# Fitting a helical minibinder to an HNH endonuclease

The site on this HNH endonuclease from Enterobacterales poses a problem of mixed chemistry. Leucines, a valine, an isoleucine and a phenylalanine offer greasy surface, but among them lie a glutamate, a glutamine, a tyrosine and polar backbone groups. A binder has to cover the first kind of surface without leaving the second short of partners.

Target sequence: MATKYSLQKKNCVLNKTNGRCAYCGAVLSNDSFTIDHVIPKHHGGNNAIENLLASCRMCNTAKGTKTIEQWRRFYAVKKVTGAAIFGQEQVDYLYTKGLFPALGANESFRFYFQTLGDQS

Starting minibinder: SLKEEVFETIKKIAKEQDFPGAAELIRELVKSKMSAEEARRRLEKAYPKERKSIPFRVLIGFLLFLIRLERR

All structures and outcomes here come from calculations of interface quality, and none has been checked by experiment.

The binder has 72 residues, so every residue numbered 80 or higher belongs to the target. Binder helix 4 supplies most of the interface, reaching from target E89 and Y93 to V80 and T81, while helix 1 lies against target Y93, L99 and L103. Each design is built on, and compared with, the best one so far, called the template.

## Helix 1 and its neighbors on helix 4

The first design makes two changes in helix 1, E5R and K12R. E5 has no lasting contact with the target, and K12 rests on L99. The pair is predicted to stabilize the complex, and both changes enter the template. R5 hydrogen-bonds to the backbone of P101 and T9 reaches A102, although R12 only grazes L99 and both I13 and V58 lose packing. Arginine's long reach to a backbone carbonyl may explain the gain, but neither change is tested alone.

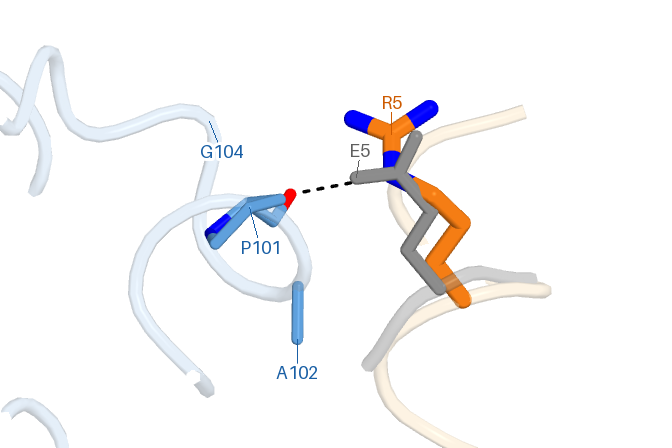
E5R beside target P101, A102 and G104, with the old side chain in gray, the new one in orange and target residues in blue. The close-ups each come from a single predicted structure, whose polar contacts are dashed; some don't hold up in repeat predictions, and the text doesn't count them.

R12N and V58W replace the arginine grazing L99 and a helix 4 valine seated against Q90 and Y93. This design ranks far worse. The calculation cannot place the binder with confidence, so there are no new contacts to read. The indole may be too large for the valine's space, though R12N could contribute.

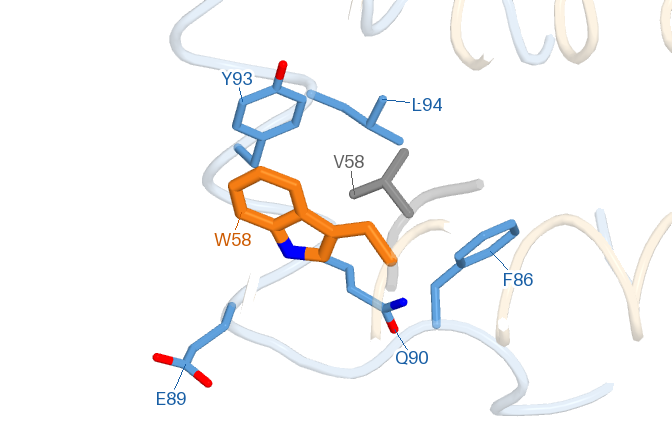
V58W with target F86, E89, Q90, Y93 and L94.

Next, R5Y and R57K exchange two arginines, one bonded to the P101 backbone, the other salt-bridged to E89 and lying against Q90. The calculation disfavors the result. Y5 leans on A102 and K57 still meets Q90, but both polar links are gone. The packing that I13 and V58 regain apparently does not make up for them.

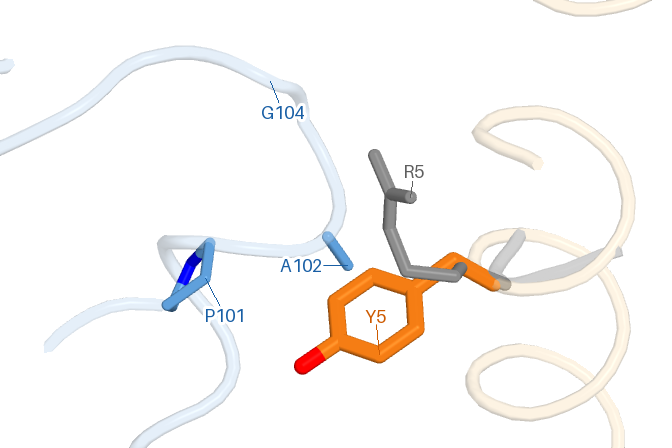
R5Y near target P101, A102 and G104.

L2I and L64M alter leucines that touch L103 and I85, respectively. The ranking hardly moves, and the template stays. I2 merely brushes A102, M64 keeps hold of I85, and R5 settles against A102. Both positions seem to accept another hydrophobic shape here.

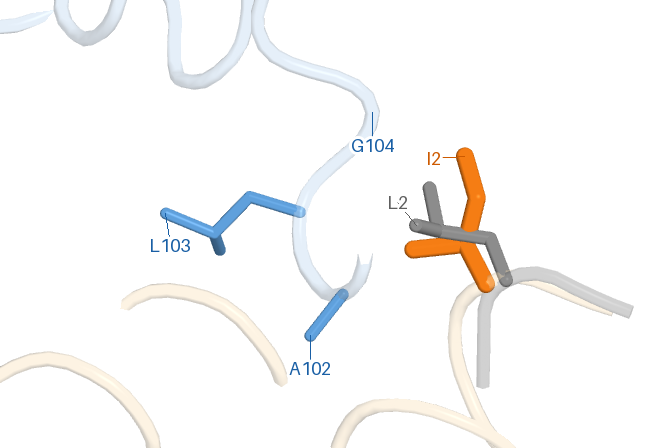
L2I alongside target A102, L103 and G104.

I13D and L64E put acids in place of an isoleucine that skims Y93 and L99 and the leucine on I85. The design is neither favored nor disfavored, and is not kept. D13 hydrogen-bonds to Y93, E64 still lies on I85, and binder E16 pairs with target K97. These gains may be offset by the loss of the R5 hydrogen bond, the R57 salt bridge and T9's contact with L99.

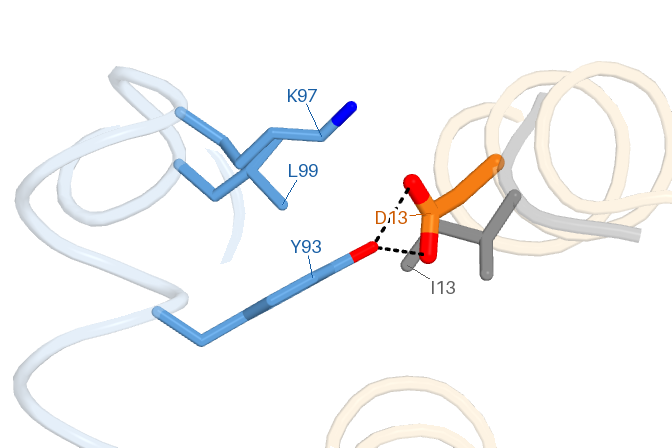
I13D with target Y93, K97 and L99.

R12K restores the original lysine where arginine grazes L99, while Q17E changes a glutamine in faint contact with Y93. Together they are predicted to destabilize the complex. K12 returns to L99, E17 hydrogen-bonds to Y93, and I13 and V58 recover their packing, but R5 lets go of P101. That loss may matter, although the previous design absorbs it, so the contacts explain this result only in part.

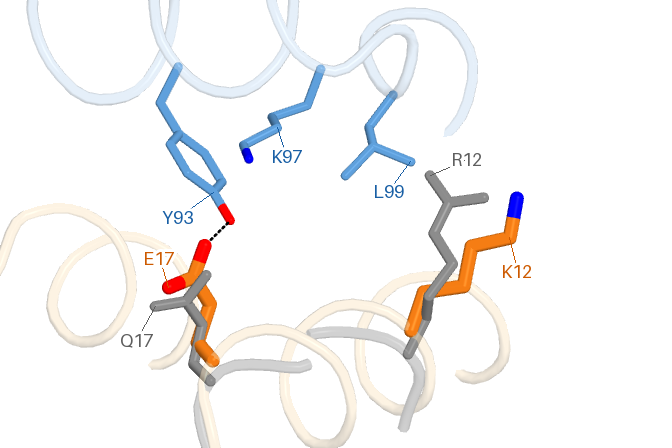
Q17E and R12K near target Y93, K97 and L99.

## Along the face of helix 4

R57Q and F65Y change the arginine at E89 and Q90 and the phenylalanine nestled among V80, T81 and L103. The design ranks level with the template, which is retained. Q57 keeps Q90 but has no salt bridge. Y65 gives up V80, stays on T81 and L103, and hydrogen-bonds to the L103 backbone. One polar link may be compensating for the other.

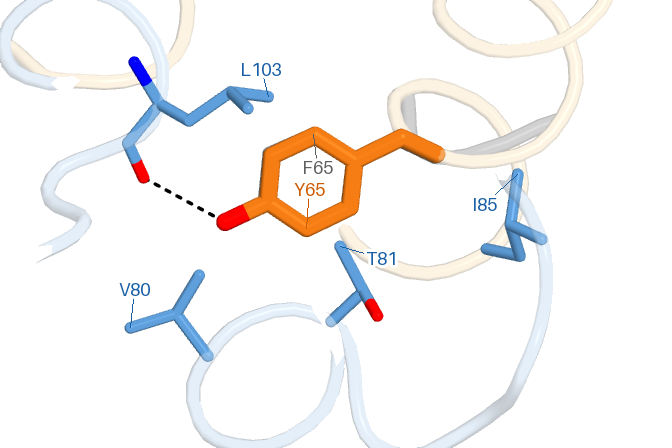
F65Y among target V80, T81, I85 and L103.

I54L, at an isoleucine touching E89 and Y93, is combined with L64M, at the leucine on I85. This combination ranks worse. L54 adds Q90 to its partners, R57 loses its own contact with Q90, and M64 remains on I85. Such small shifts offer no clear explanation.

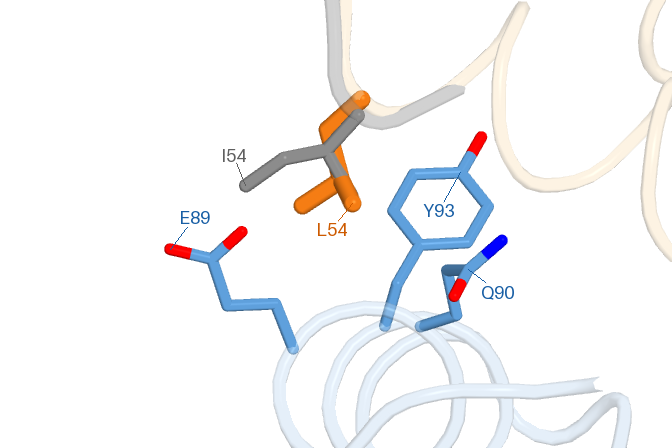
I54L beside target E89, Q90 and Y93.

V58N and F62V act on the middle of the helix, where V58 meets Q90 and Y93 and F62 spans F86, L94 and L103. The calculation strongly disfavors them. N58 hydrogen-bonds to the Q90 backbone and touches L94, but V62 reaches only F86, and helix 1 loses contacts at L2, R5 and T9. Adding polarity while removing bulk probably leaves the hydrophobic center poorly covered.

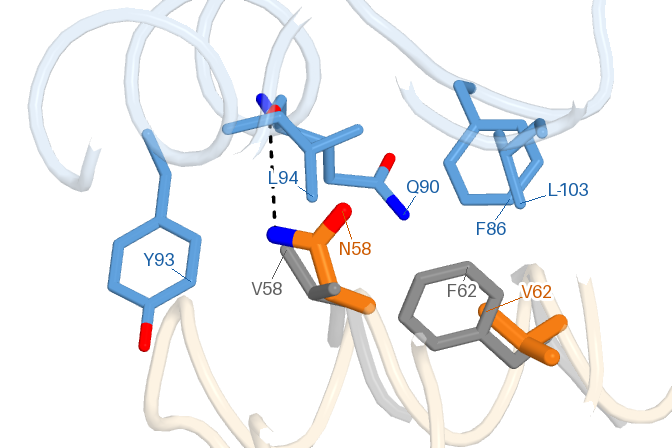
V58N and F62V with target F86, Q90, Y93, L94 and L103.

P55K replaces a proline resting on Y93, and F62M replaces the ring across F86, L94 and L103. Predicted stability is essentially unchanged, so neither is adopted. K55 has only slight contact with Y93, while M62 holds F86 and L103. Methionine, being long and nonpolar, seems able to do much of the ring's work.

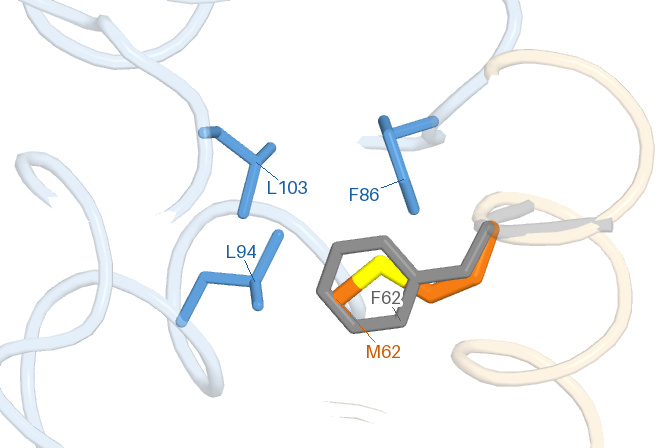
F62M against target F86, L94 and L103.

## The interface edges and the binder's outer surface

L2R changes the leucine on L103, and I54L again changes the isoleucine on E89 and Y93. This design ranks better and becomes the template. R2 still lies against L103, presumably through its hydrocarbon stem, while T9 slips off A102. L54 again adds Q90, but now R57 keeps its contact there too. Since I54L ranks worse alongside L64M, the benefit may come from R2 or from the pairing.

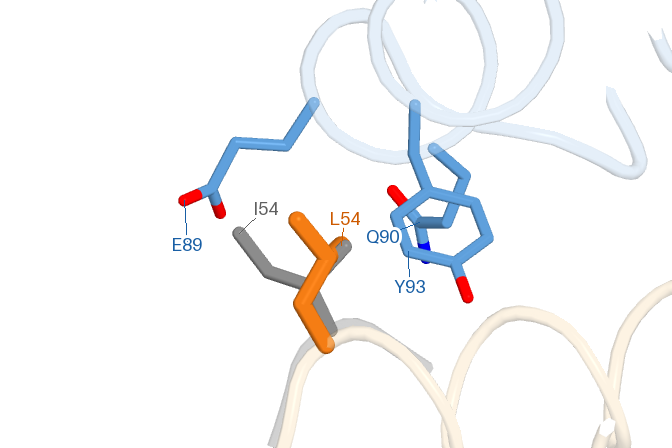
I54L with target E89, Q90 and Y93.

T9A shortens a threonine that sits on L99, and K31D reverses a charge on helix 2 that has no steady target partner. The calculation shows no real preference, and the template stands. A9 only skims L99 and A102, and D31 stays unengaged. Binder R12 and E16 form a backbone hydrogen bond and a salt bridge with target K97, perhaps balancing the lighter packing.

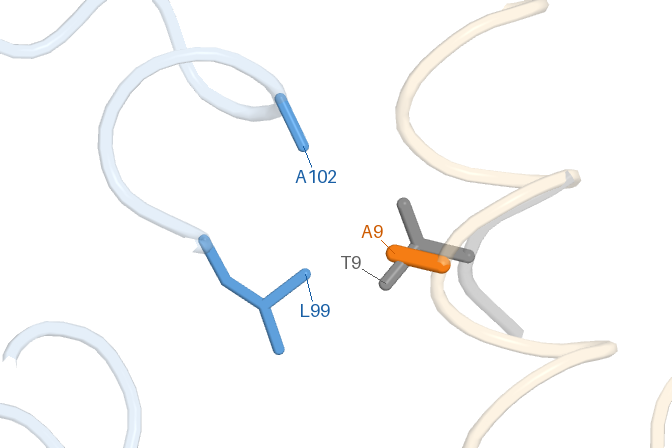
T9A near target L99 and A102.

K45R in helix 3 and R51A in a loop alter residues that make no persistent contact with the target. The design ranks about the same and is set aside. Neither new residue engages the target, which is the likely reason.

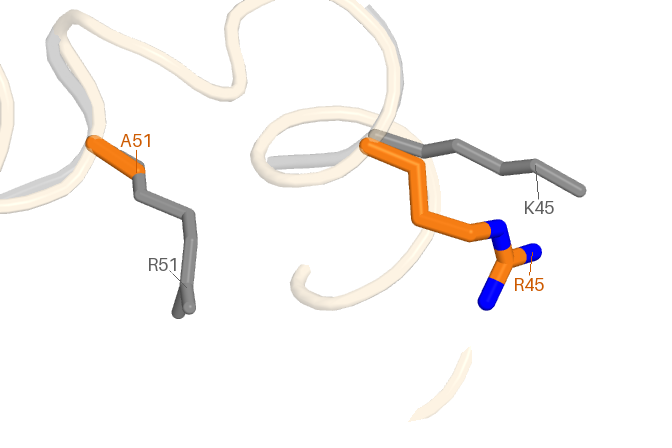
K45R and R51A on the binder, with no target residue near enough to draw.

T9A now comes with V58S, changing the threonine on L99 and the valine against Q90 and Y93. The pair is predicted to destabilize the complex greatly. S58 retains only Y93, A9 again skims the target, and R2 leaves L103, although R12 gains contacts with K97 and L99. Because T9A is tolerated alongside K31D, suspicion falls on the serine, which is smaller and more polar than valine.

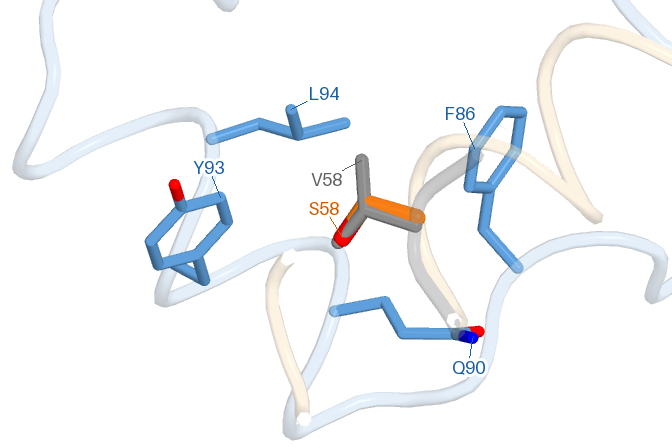
V58S among target F86, Q90, Y93 and L94.

E8A in helix 1 and K33G in a loop remove two charges, neither with a regular partner on the target. The ranking holds steady, and so does the template. A8 and G33 also stay out of the interface, suggesting that these side chains matter little to it.

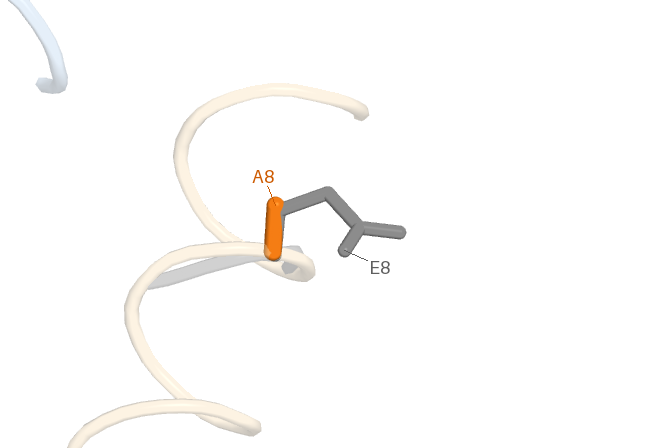
E8A on the binder, with no target residue within drawing range.

## The hydrophobic patch from target V80 to L103

R5Q replaces the arginine that bonds to P101 and, in this template, also rests on A102. It comes with F62L, at the ring covering F86, L94 and L103. The design is about as favorable as the template and is not carried forward. Q5 keeps A102 and L62 keeps only F86. Neighbors appear to fill in, as R2 hydrogen-bonds to the backbone of P101 and A102 and V58 reaches L94.

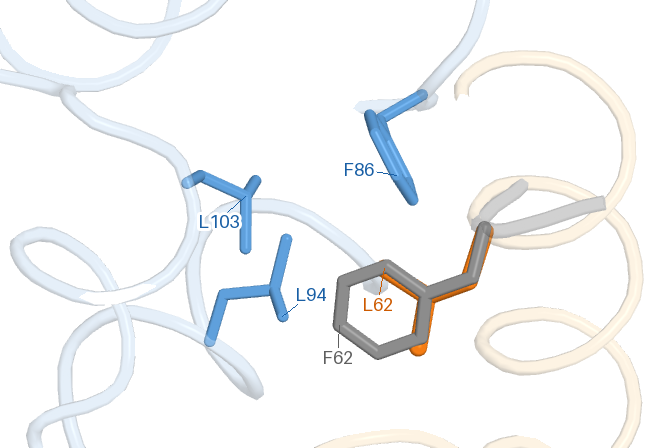
F62L beside target F86, L94 and L103.

F62L and F65W change both interface phenylalanines, the first on F86, L94 and L103, the second on V80, T81 and L103. The result ranks far worse. L62 touches only F86, and W65 spreads over V80, T81, I85 and F86. Neither holds L103, nor does R2, and the backbone hydrogen bonds from R5 and R68 disappear. As F62L is tolerated with R5Q, the bulky tryptophan, or the loss of both phenylalanines at once, is the likelier cause.

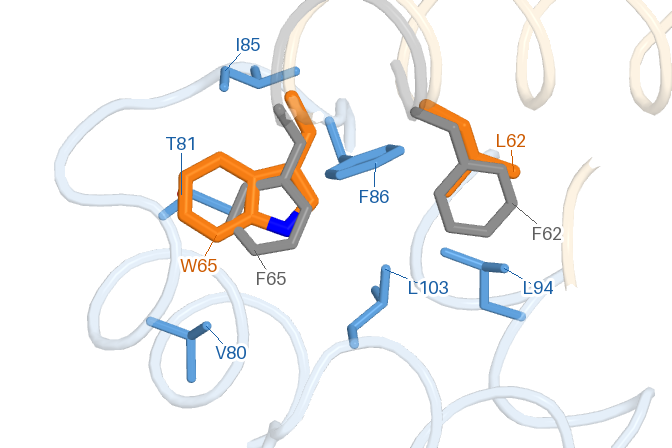
F65W and F62L with target V80, T81, I85, F86, L94 and L103.

V6T and L64E add polarity at a valine that brushes A102 and at the leucine on I85. The calculation disfavors this design. T6 hydrogen-bonds to the A102 backbone and E64 stays on I85, but R68 loses its bond to T81. That loss, or a charge beside a nonpolar side chain, could be responsible. L64E carries no net cost alongside I13D, however, so any penalty seems to depend on context.

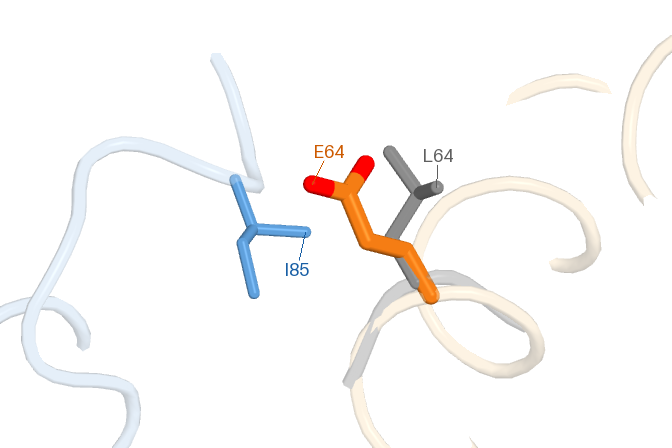
L64E next to target I85.

R2M and R5S exchange the arginine on L103 and the one at P101 and A102. Predicted stability stays much the same, leaving the template in place. M2 covers L103, and S5 hydrogen-bonds to the backbone of A102. Similar roles are filled by neutral residues, which suggests that positive charge is not essential here.

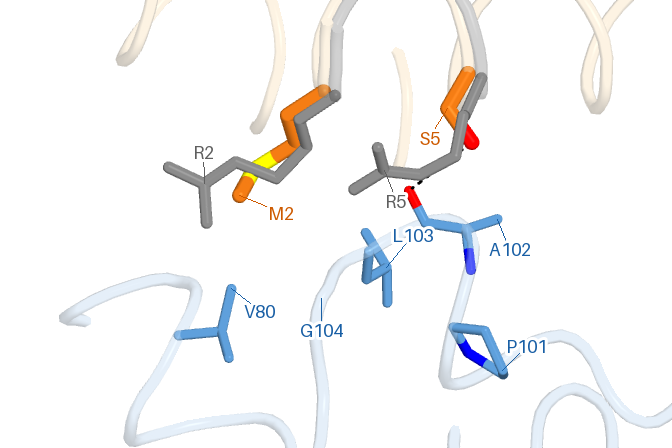
R2M and R5S near target V80, P101, A102, L103 and G104.

## The interface as a whole

The best design carries L2R, E5R, K12R and I54L. It ranks far better than the starting binder, and its interface is predicted with confidence.

Final sequence: SRKERVFETIKRIAKEQDFPGAAELIRELVKSKMSAEEARRRLEKAYPKERKSLPFRVLIGFLLFLIRLERR

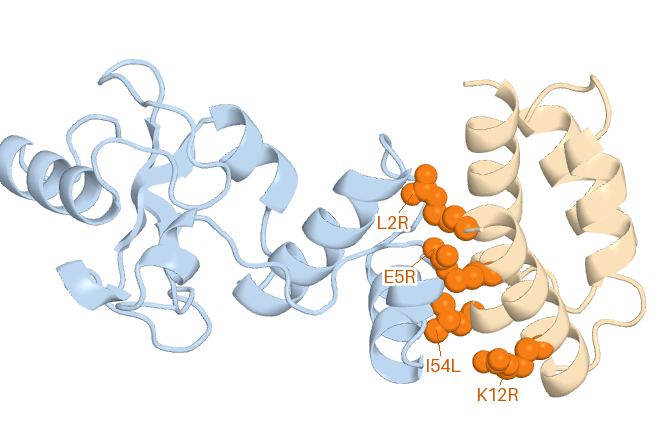
The final complex, with the target in pale blue, the binder in pale orange and the side chains that differ from the start as orange spheres.

The predictions favor a binder whose helix 4 presents a closely fitted hydrophobic center at V58, F62 and F65. Position 58 appears to need a compact nonpolar residue against target Q90 and Y93, since every design with tryptophan, asparagine or serine there ranks far worse. Position 62 suits phenylalanine, with methionine or leucine tolerated in some pairings, and position 65 suits phenylalanine or tyrosine. Designs with valine at 62 or tryptophan at 65 are strongly disfavored. All changes come in pairs, so these preferences remain inferences.

Around that center, the favored arrangement has L54 and P55 on target Y93, R57 paired with E89, leucine at 64 on I85, and R68 bonded to the T81 backbone. On helix 1, it has a side chain at position 2 with enough hydrocarbon to cover L103, and a hydrogen-bond donor at position 5 that reaches the backbone of P101 or A102. Changes away from the interface bring no predicted gain. The calculations argue against giving up polar links without replacing them and, above all, against making the center much bulkier, smaller or more polar.